Side-chain swaps in a minibinder against a Nocardia brasiliensis esterase-domain protein

The target is the SGNH hydrolase-type esterase domain-containing protein from Nocardia brasiliensis.

Target sequence: MSAPGLVALGDSFVEGRGDAAAGGGYRGWVPRLGGQLGLRPAVVRNFGTHGATTTAVLEQQLRLAVSTRASLYGVVVGVNDLVSDFDATRFERNLETLFGTLRAAGATVFTASYPDIPARLPVPDKFRALLRERFVFANTVLADVTAATGTLLLDIAATPEWEQPQVWTADGLHPSSLGHHLFACGAAELIASRTATTVAA

Starting 76-residue minibinder: SAWKELSKKEKQKFIKDMAKANFGKSKDKKAKKLGKKLASSDDFSEEEIEELLQELLELLKKFQIELYAIAKNLLD

In silico complex, binder last:
């Protein structure tokens, strides 16, 4: 009968890496957001997988996520594409398919822009510059795709708090517990602003 | 490849930076040995650099470090 309240798709950012759970594994922003939305853990589902690319999400997560018939989807993926086997056409097509499919199911969907992760990576300056070019392109594509599909965009790439060192773990790639908390708060605010028209009733 | 365009000093710095970021506090025997080798000199030969790089890559792969993919992209 009841569909899940929140379903998350993506990579280690969605899995919750950087925010270790007391009993093992990871907490992350997904259960934090679930709590802020008043959702019981049983109606929050997390498909986030370490190392996932946009291709991996399409092939291994999307069909199962759609089958849940959730009313709200959170999707964060693409950094692994950008830092490894990057193909601009495949990347754009994959994002179009991913967000288009979830929006066609009639759900609310949100994602986040790509912050300046290359700044913190232990790579040579010329390679850092190449990665930054990919990130600029990726943010352009994401802006276009989210606008075209009606997907909500949490613009952490333009948010000064995400430049603070304490938001990131030592590897510079994963958000800390504070970073995951900040993300959940931002996502909750974004979702609330979309649905605020009925609050006063 | 971007790797072939790097100077010896740039290659050494990359290997040292990657090792520190991922294995600076590691208890693994091979990781500690790599760290000791890297600390022993500021001027490695090209042959030594290539050996150190392979040791680094093996460790990144062994521990499923996400930065392995980044290192591989730089080398290709």
């Amino acid at each position: 009968m009841s569909a899940p309240g929140l379903v998350a798709l993506g990579d280690s950012f969605v899995e919750g890496r950087g925010d270790a759970a007391a009993g093992g594994g990871y907490r992350g922003w997904v259960p934090r957001l679930g709590g802020q939305l008043g959702l019981r853990p049983a109606v929050v589902r997390n498909f986030g997988t370490h190392g996932a690319t946009t291709t991996a999400v399409l092939e291994q997560q999307l069909r199962l996520a759609v089958s849940t018939r959730a009313s709200l989807y959170g999707v964060v993926v693409g950094v692994n594409d950008l830092v490894s086997d990057f193909d601009a056409t495949r990347f754009e097509r994959n994002l179009e398919t991913l967000f288009g499919t979830l929006r066609a199911a009639g759900a609310t969907v949100f994602t986040a822009s790509y912050p300046d992760i290359p700044a913190r990576l232990p790579v040579p300056d010329k390679f850092r510059a190449l990665l930054r070019e990919r990130f600029v392109f990726a943010n352009t594509v994401l802006a276009d795709v989210t606008a075209a599909t009606g997907t909500l965009l949490l613009d952490i790439a333009a948010t000064p708090e995400w430049e603070q060192p304490q938001v990131w773990t030592a590897d510079g790639l994963h958000p800390s517990s504070l970073g995951h908390h900040l993300f959940a708060c931002g996502a909750a605010e974004l979702i609330a602003s979309r649905t605020a028209t009925t609050v006063a009733a | 490849s971007a790797w072939k365009e790097l100077s010896k000093k740039e290659k050494q710095k990359f290997i040292k930076d990657m090792a520190k970021a991922n294995f600076g506090k590691s208890k693994d025997k091979k990781a500690k040995k790599l760290g000791k080798k890297l600390a022993s000199s500021d001027d490695f030969s090209e042959e030594e650099i290539e050996e150190l790089l392979q040791e680094l890559l093996e460790l990144l792969k062994k521990f499923q470090i996400e930065l392995y993919a980044i290192a591989k992209n730089l080398l290709d």

All structures and binding changes are computed rather than measured, and reflect how a structure prediction model rates each mutant's interface.

The first mutant carries A2→F, at a binder loop position where alanine has no stable contact with the target. Under this swap, predicted affinity moves upward. The new ring lies against target K126, F127 and L130, and probably helps by covering a largely nonpolar helical patch that a methyl group cannot reach. This mutant becomes the current lead.

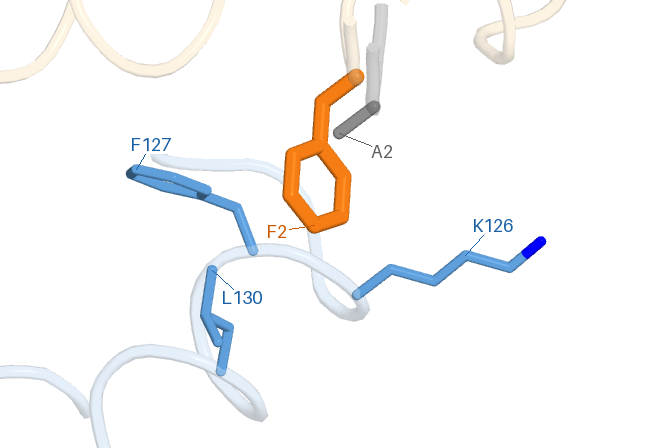
A2→F beside target K126, F127 and L130, with the old side chain in gray, the new one in orange and target residues in blue. Here and below, any dashes link polar atoms that lie close in one sampled model; some don't hold up in repeat predictions, and the text doesn't count them.

E66→H + L74→M alters the binder's fourth helix. E66 hydrogen-bonds to target S12, N80, H174 and the G51 backbone, while L74 rests on target P124 and F127. The computed verdict is a severely impaired binder, and neither swap is kept. H66 touches target L173 and H174 but makes none of those bonds, and binder D17, A21 and L67 lose contact with target P122. M74 keeps leucine's partners, so losing the carboxylate's polar network is a plausible cause, although the swaps are not tested separately.

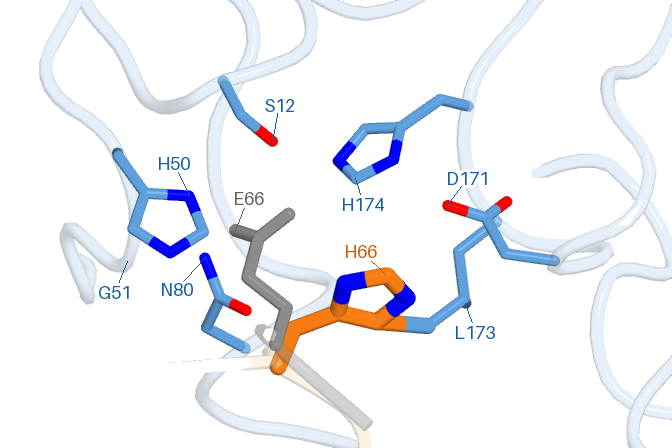
E66→H among target S12, H50, G51, N80, L173 and H174.

In the same helix, L67→Y + N73→L replaces a leucine lying against target P122, D171 and L173, and an asparagine that touches target F127 and hydrogen-bonds to the S84 backbone. Predicted binding is up against the current lead. Y67 retains leucine's contacts, adds target L121 and bonds to the D171 backbone, while L73 trades the S84 bond for nonpolar contact with V83 and F127. Binder Q64 and E66 gain hydrogen bonds to target D171 and H50, respectively, though the first helix loses some packing. Either swap could account for the gain by fitting its surroundings more fully, and both join F2 in the current lead.

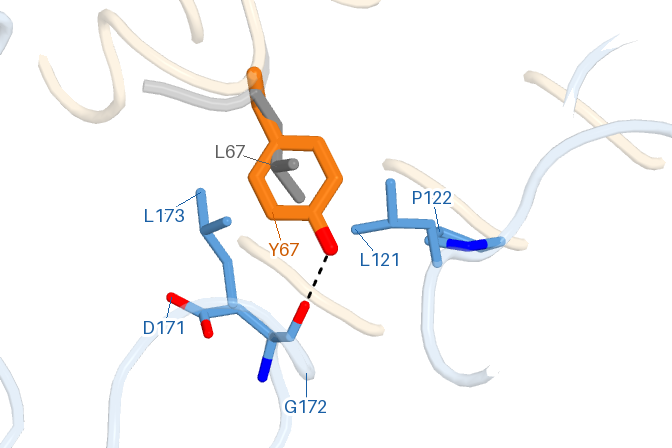
L67→Y with target L121, P122, D171, G172 and L173.

K27→D reverses the charge of a binder loop residue with no lasting target contact. Modelled affinity roughly matches that of the current lead, which stays unchanged. Aspartate also finds no partner, so the position is probably too remote for its charge to matter. Binder E66 loses its bond to target H174 without evident cost.

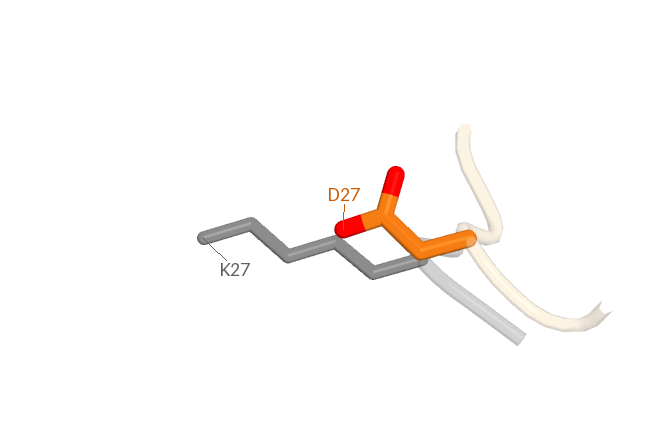
K27→D, with no target residue near enough to be drawn.

A69→N puts an amide where a fourth-helix alanine only grazes target V83 and S84. Under this swap, expected affinity hardly moves, and alanine is retained. N69 settles against S84 but forms no hydrogen bond, which may explain why the added contact brings so little.

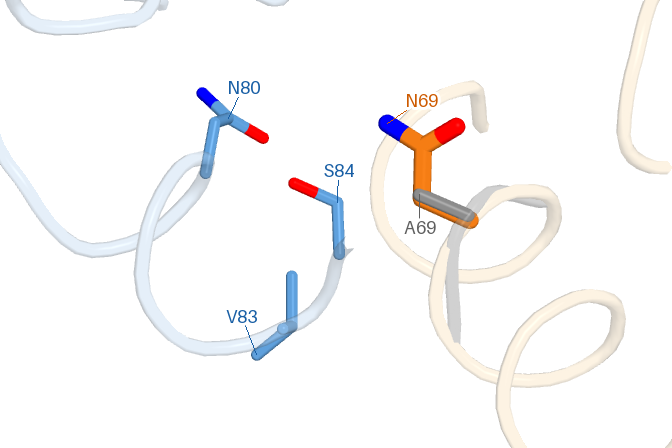
A69→N near target N80, V83 and S84.

Y67→N + L74→S introduces two small polar residues. Binder Y67 spans target L121, P122, D171 and L173, and L74 covers target P124 and F127. The prediction is a greatly weakened binder, and the pair is dropped. N67 only brushes D171 and L173, S74 reaches F127 alone, and the bonds from binder positions 64 and 67 to D171 disappear. Both swaps remove nonpolar surface from the interface, so both may contribute.

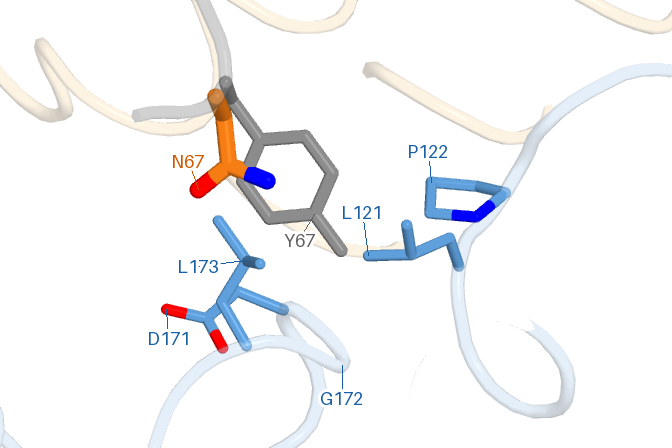
Y67→N with target L121, P122, D171, G172 and L173.

F2→E + L74→Y changes two binder residues that share target F127; F2 also meets K126 and L130, and L74 meets P124. Computed binding is down against the current lead. E2 makes only glancing contact with K126, despite their opposite charges. Y74 keeps leucine's partners, but binder L6 and F14 come away from target P124 and V123, respectively. Losing the ring at position 2 probably explains part of the decline, given its earlier benefit alone.

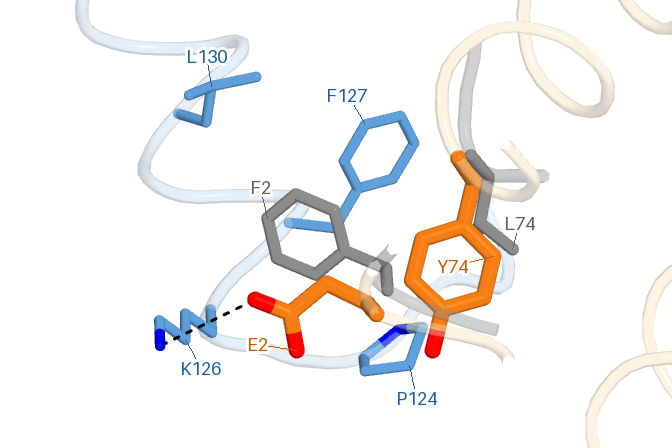
F2→E + L74→Y around target P124, K126, F127 and L130.

L6→E replaces a binder loop leucine that sits on target P124. Predicted affinity decreases relative to the current lead. Glutamate scarcely reaches the proline, and a new contact between binder L74 and target V123 does not compensate. A proline ring offers a carboxylate no hydrogen-bond donor, so a nonpolar neighbor likely suits it better.

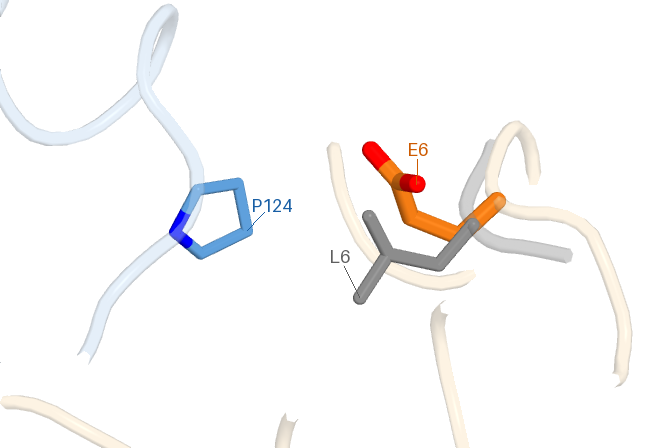
L6→E beside target P124.

E5→Y + D17→A removes two binder acids: loop residue E5, which has no regular target partner, and first-helix D17, which skims target P122. Under these swaps, modelled affinity moves downward. Y5 remains unengaged, while A17 now lies against P122. The contacts do not explain the loss.

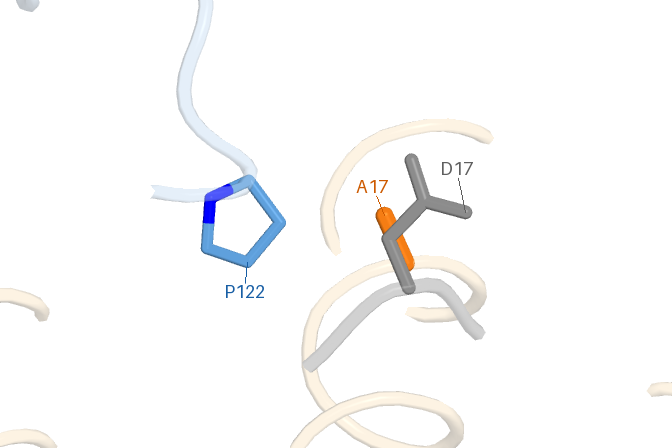
D17→A beside target P122.

A21→M lengthens a first-helix side chain at the edge of contact with target P122, A170 and D171. The computed verdict is an impaired binder. M21 does reach P122 and D171, and binder I70 gains target L173. However, binder Q64 exchanges its bond to D171 for a backbone bond to target H50, and binder F2 and I65 lose target L130 and H50, respectively. The extra bulk may shift the binder away from a better overall fit.

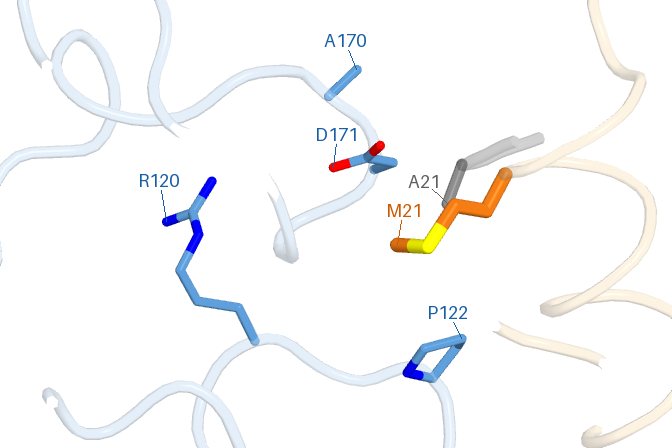
A21→M near target R120, P122, A170 and D171.

L74→K places a charge where the binder's leucine covers target P124 and F127. Predicted binding is sharply down against the current lead. The mutant cannot be placed reliably on the target, so its contacts are unknown. Burying an ammonium group against proline and phenylalanine, with no acid to balance it, is probably costly.

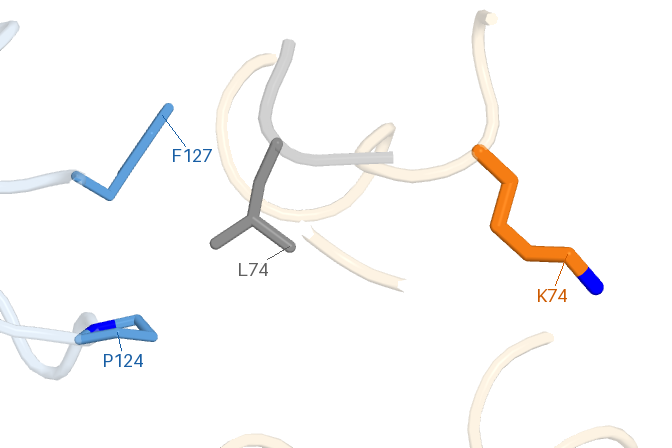
L74→K, laid onto the earlier design's pose, with target P124 and F127.

F14→M + L74→Y exchanges the first-helix ring that rests on target V123 and the leucine over target P124 and F127. Expected affinity falls far below that of the current lead. M14 leaves V123 and only grazes P122 and P124, while Y74 keeps leucine's partners. A new salt bridge from binder E5 to target K126 and a bond from binder E66 to the target G51 backbone do not rescue the mutant. The lost V123 packing may matter, and so may tyrosine's bulk, since both mutants carrying Y74 decline.

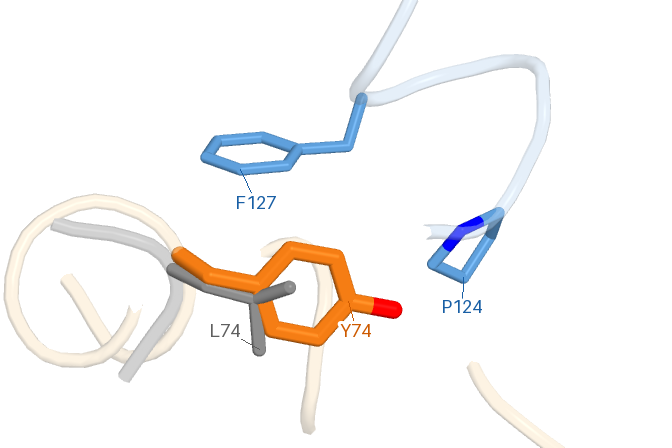
L74→Y against target P124 and F127.

L73→H + L74→V alters adjacent binder leucines that both touch target F127, with L73 also on V83 and L74 on P124. Under this pair, predicted affinity moves downward. H73 hydrogen-bonds to target R134 and the S84 backbone but gives up V83. V74 retains both partners and the first helix regains some packing, while binder I70 loses F127. The new polar bonds apparently do not offset poorer nonpolar packing, and valine's low preference for helices may add to the cost.

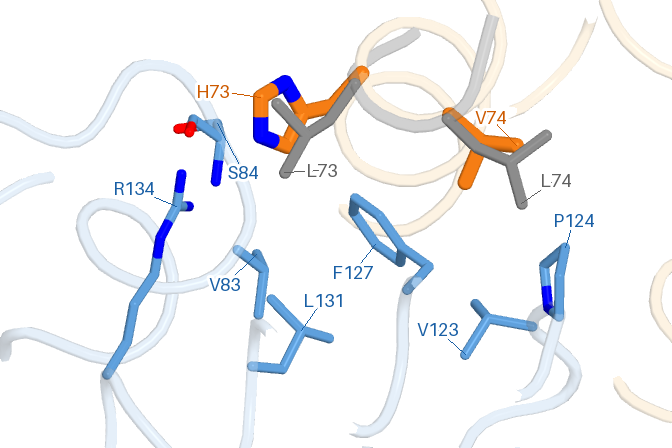
L73→H + L74→V among target V83, S84, P124, F127 and R134.

Q64→H + A69→F replaces the binder loop glutamine bonded to target D171 and the alanine bordering target V83 and S84. The modelled verdict is an essentially equivalent binder, so the current lead stands. F69 spreads over target N80, V83 and S84, but H64 has no stable partner and binder I70 loses target F127. Gains and losses may cancel, or neither swap may matter much.

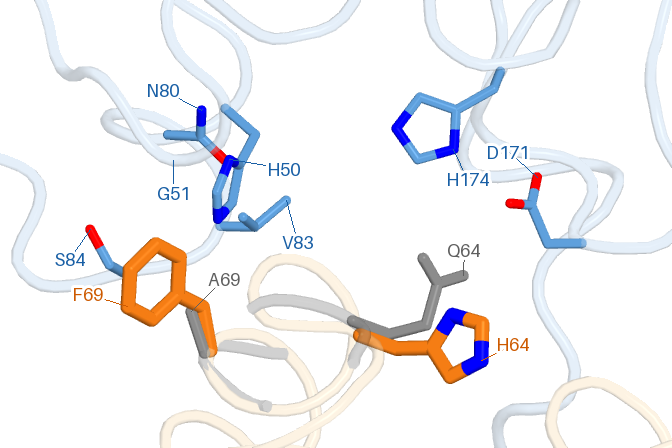
Q64→H + A69→F with target H50, N80, V83, S84 and D171.

L74→G removes the binder side chain that bridges target P124 and F127. Computed binding is down against the current lead. Glycine keeps only a trace of contact with F127, although binder F14 picks up P124 and binder E5 pairs with target K126. As a lone swap, this suggests that leucine itself contributes, probably by filling space over the two rings and supporting the helix.

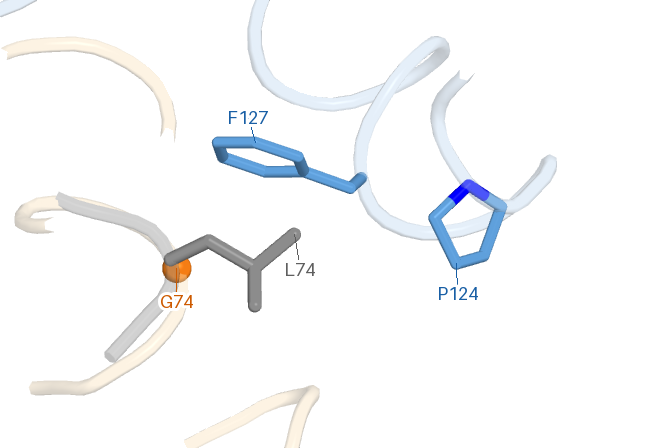
L74→G beside target P124 and F127.

N22→F + L74→A enlarges a first-helix residue that lightly touches target D171 and trims the leucine on target P124 and F127. Predicted affinity decreases steeply relative to the current lead. No dependable bound arrangement emerges, so contacts cannot be assigned. Glycine alone at position 74 costs less, which hints that F22 adds a penalty of its own, though no mutant isolates it.

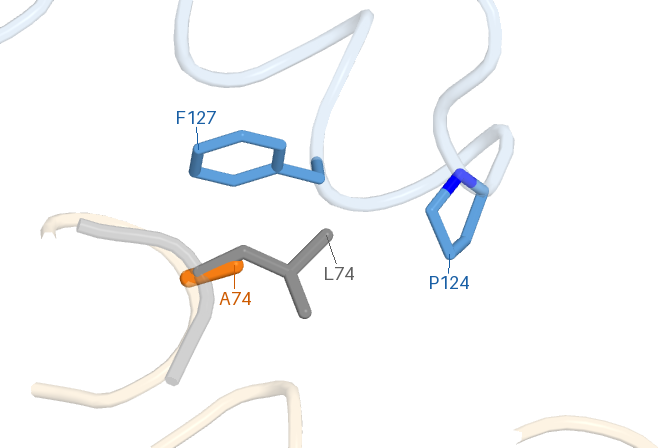
L74→A beside target P124 and F127.

I65→A shortens a residue at the start of the binder's fourth helix, where isoleucine leans on target H50. Under this swap, expected affinity moves upward. A65 still touches H50 and now hydrogen-bonds to it through the binder backbone. Removing the branched side chain likely lets the main chain approach the histidine more favorably. The swap is carried forward.

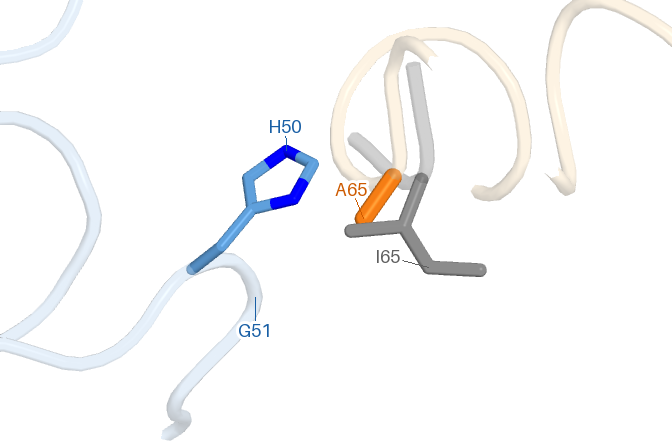
I65→A next to target H50 and G51.

The best design overall carries A2→F + I65→A + L67→Y + N73→L. It is predicted to bind far better than the starting design, and its interface is modelled with confidence.

Final sequence: SFWKELSKKEKQKFIKDMAKANFGKSKDKKAKKLGKKLASSDDFSEEEIEELLQELLELLKKFQAEYYAIAKLLLD

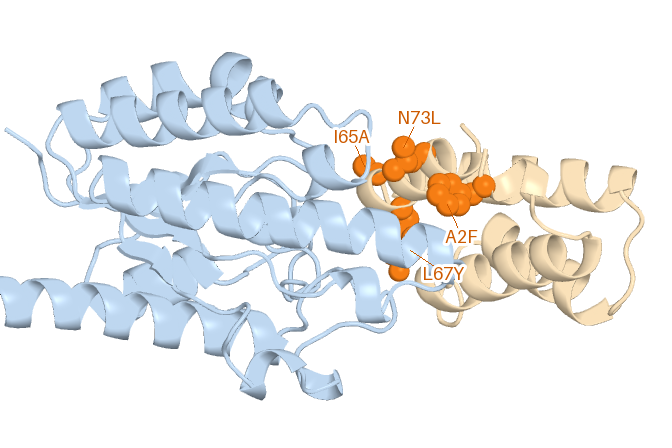
The whole final complex, with the target in pale blue, the binder in pale orange and side chains that differ from the start as orange spheres.

The predictions favor a binder that covers the target's surface from L121 to L130 with nonpolar side chains. In the binder's fourth helix, I70 meets target V83, L121 and F127, L73 meets F127, and L74 spans P124 and F127. Leucine is the preferred choice at position 74: every mutant replacing it fares worse, although only lysine and glycine are tested alone. Phenylalanine at binder position 2 extends the cover to target K126 and L130, while binder L6, F14 and M18 rest on target P124, V123 and P122, respectively.

At the neighboring polar site, the predictions favor glutamate at binder position 66, bonded to target S12, H50 and H174, and a small residue at 65 that lets the backbone reach H50. Tyrosine at 67, introduced together with L73, links the two regions by combining nonpolar packing with a backbone bond at target D171, a residue that binder Q64 also engages.

The predictions argue against charged residues at binder positions 6 and 74 and extra bulk at 21. Paired swaps suggest, less firmly, avoiding an acid at 2, histidine at 66 and a small polar residue at 67. The swaps tried at 27 and 69 offer no clear benefit, and added contacts are generally not favored when they displace existing packing.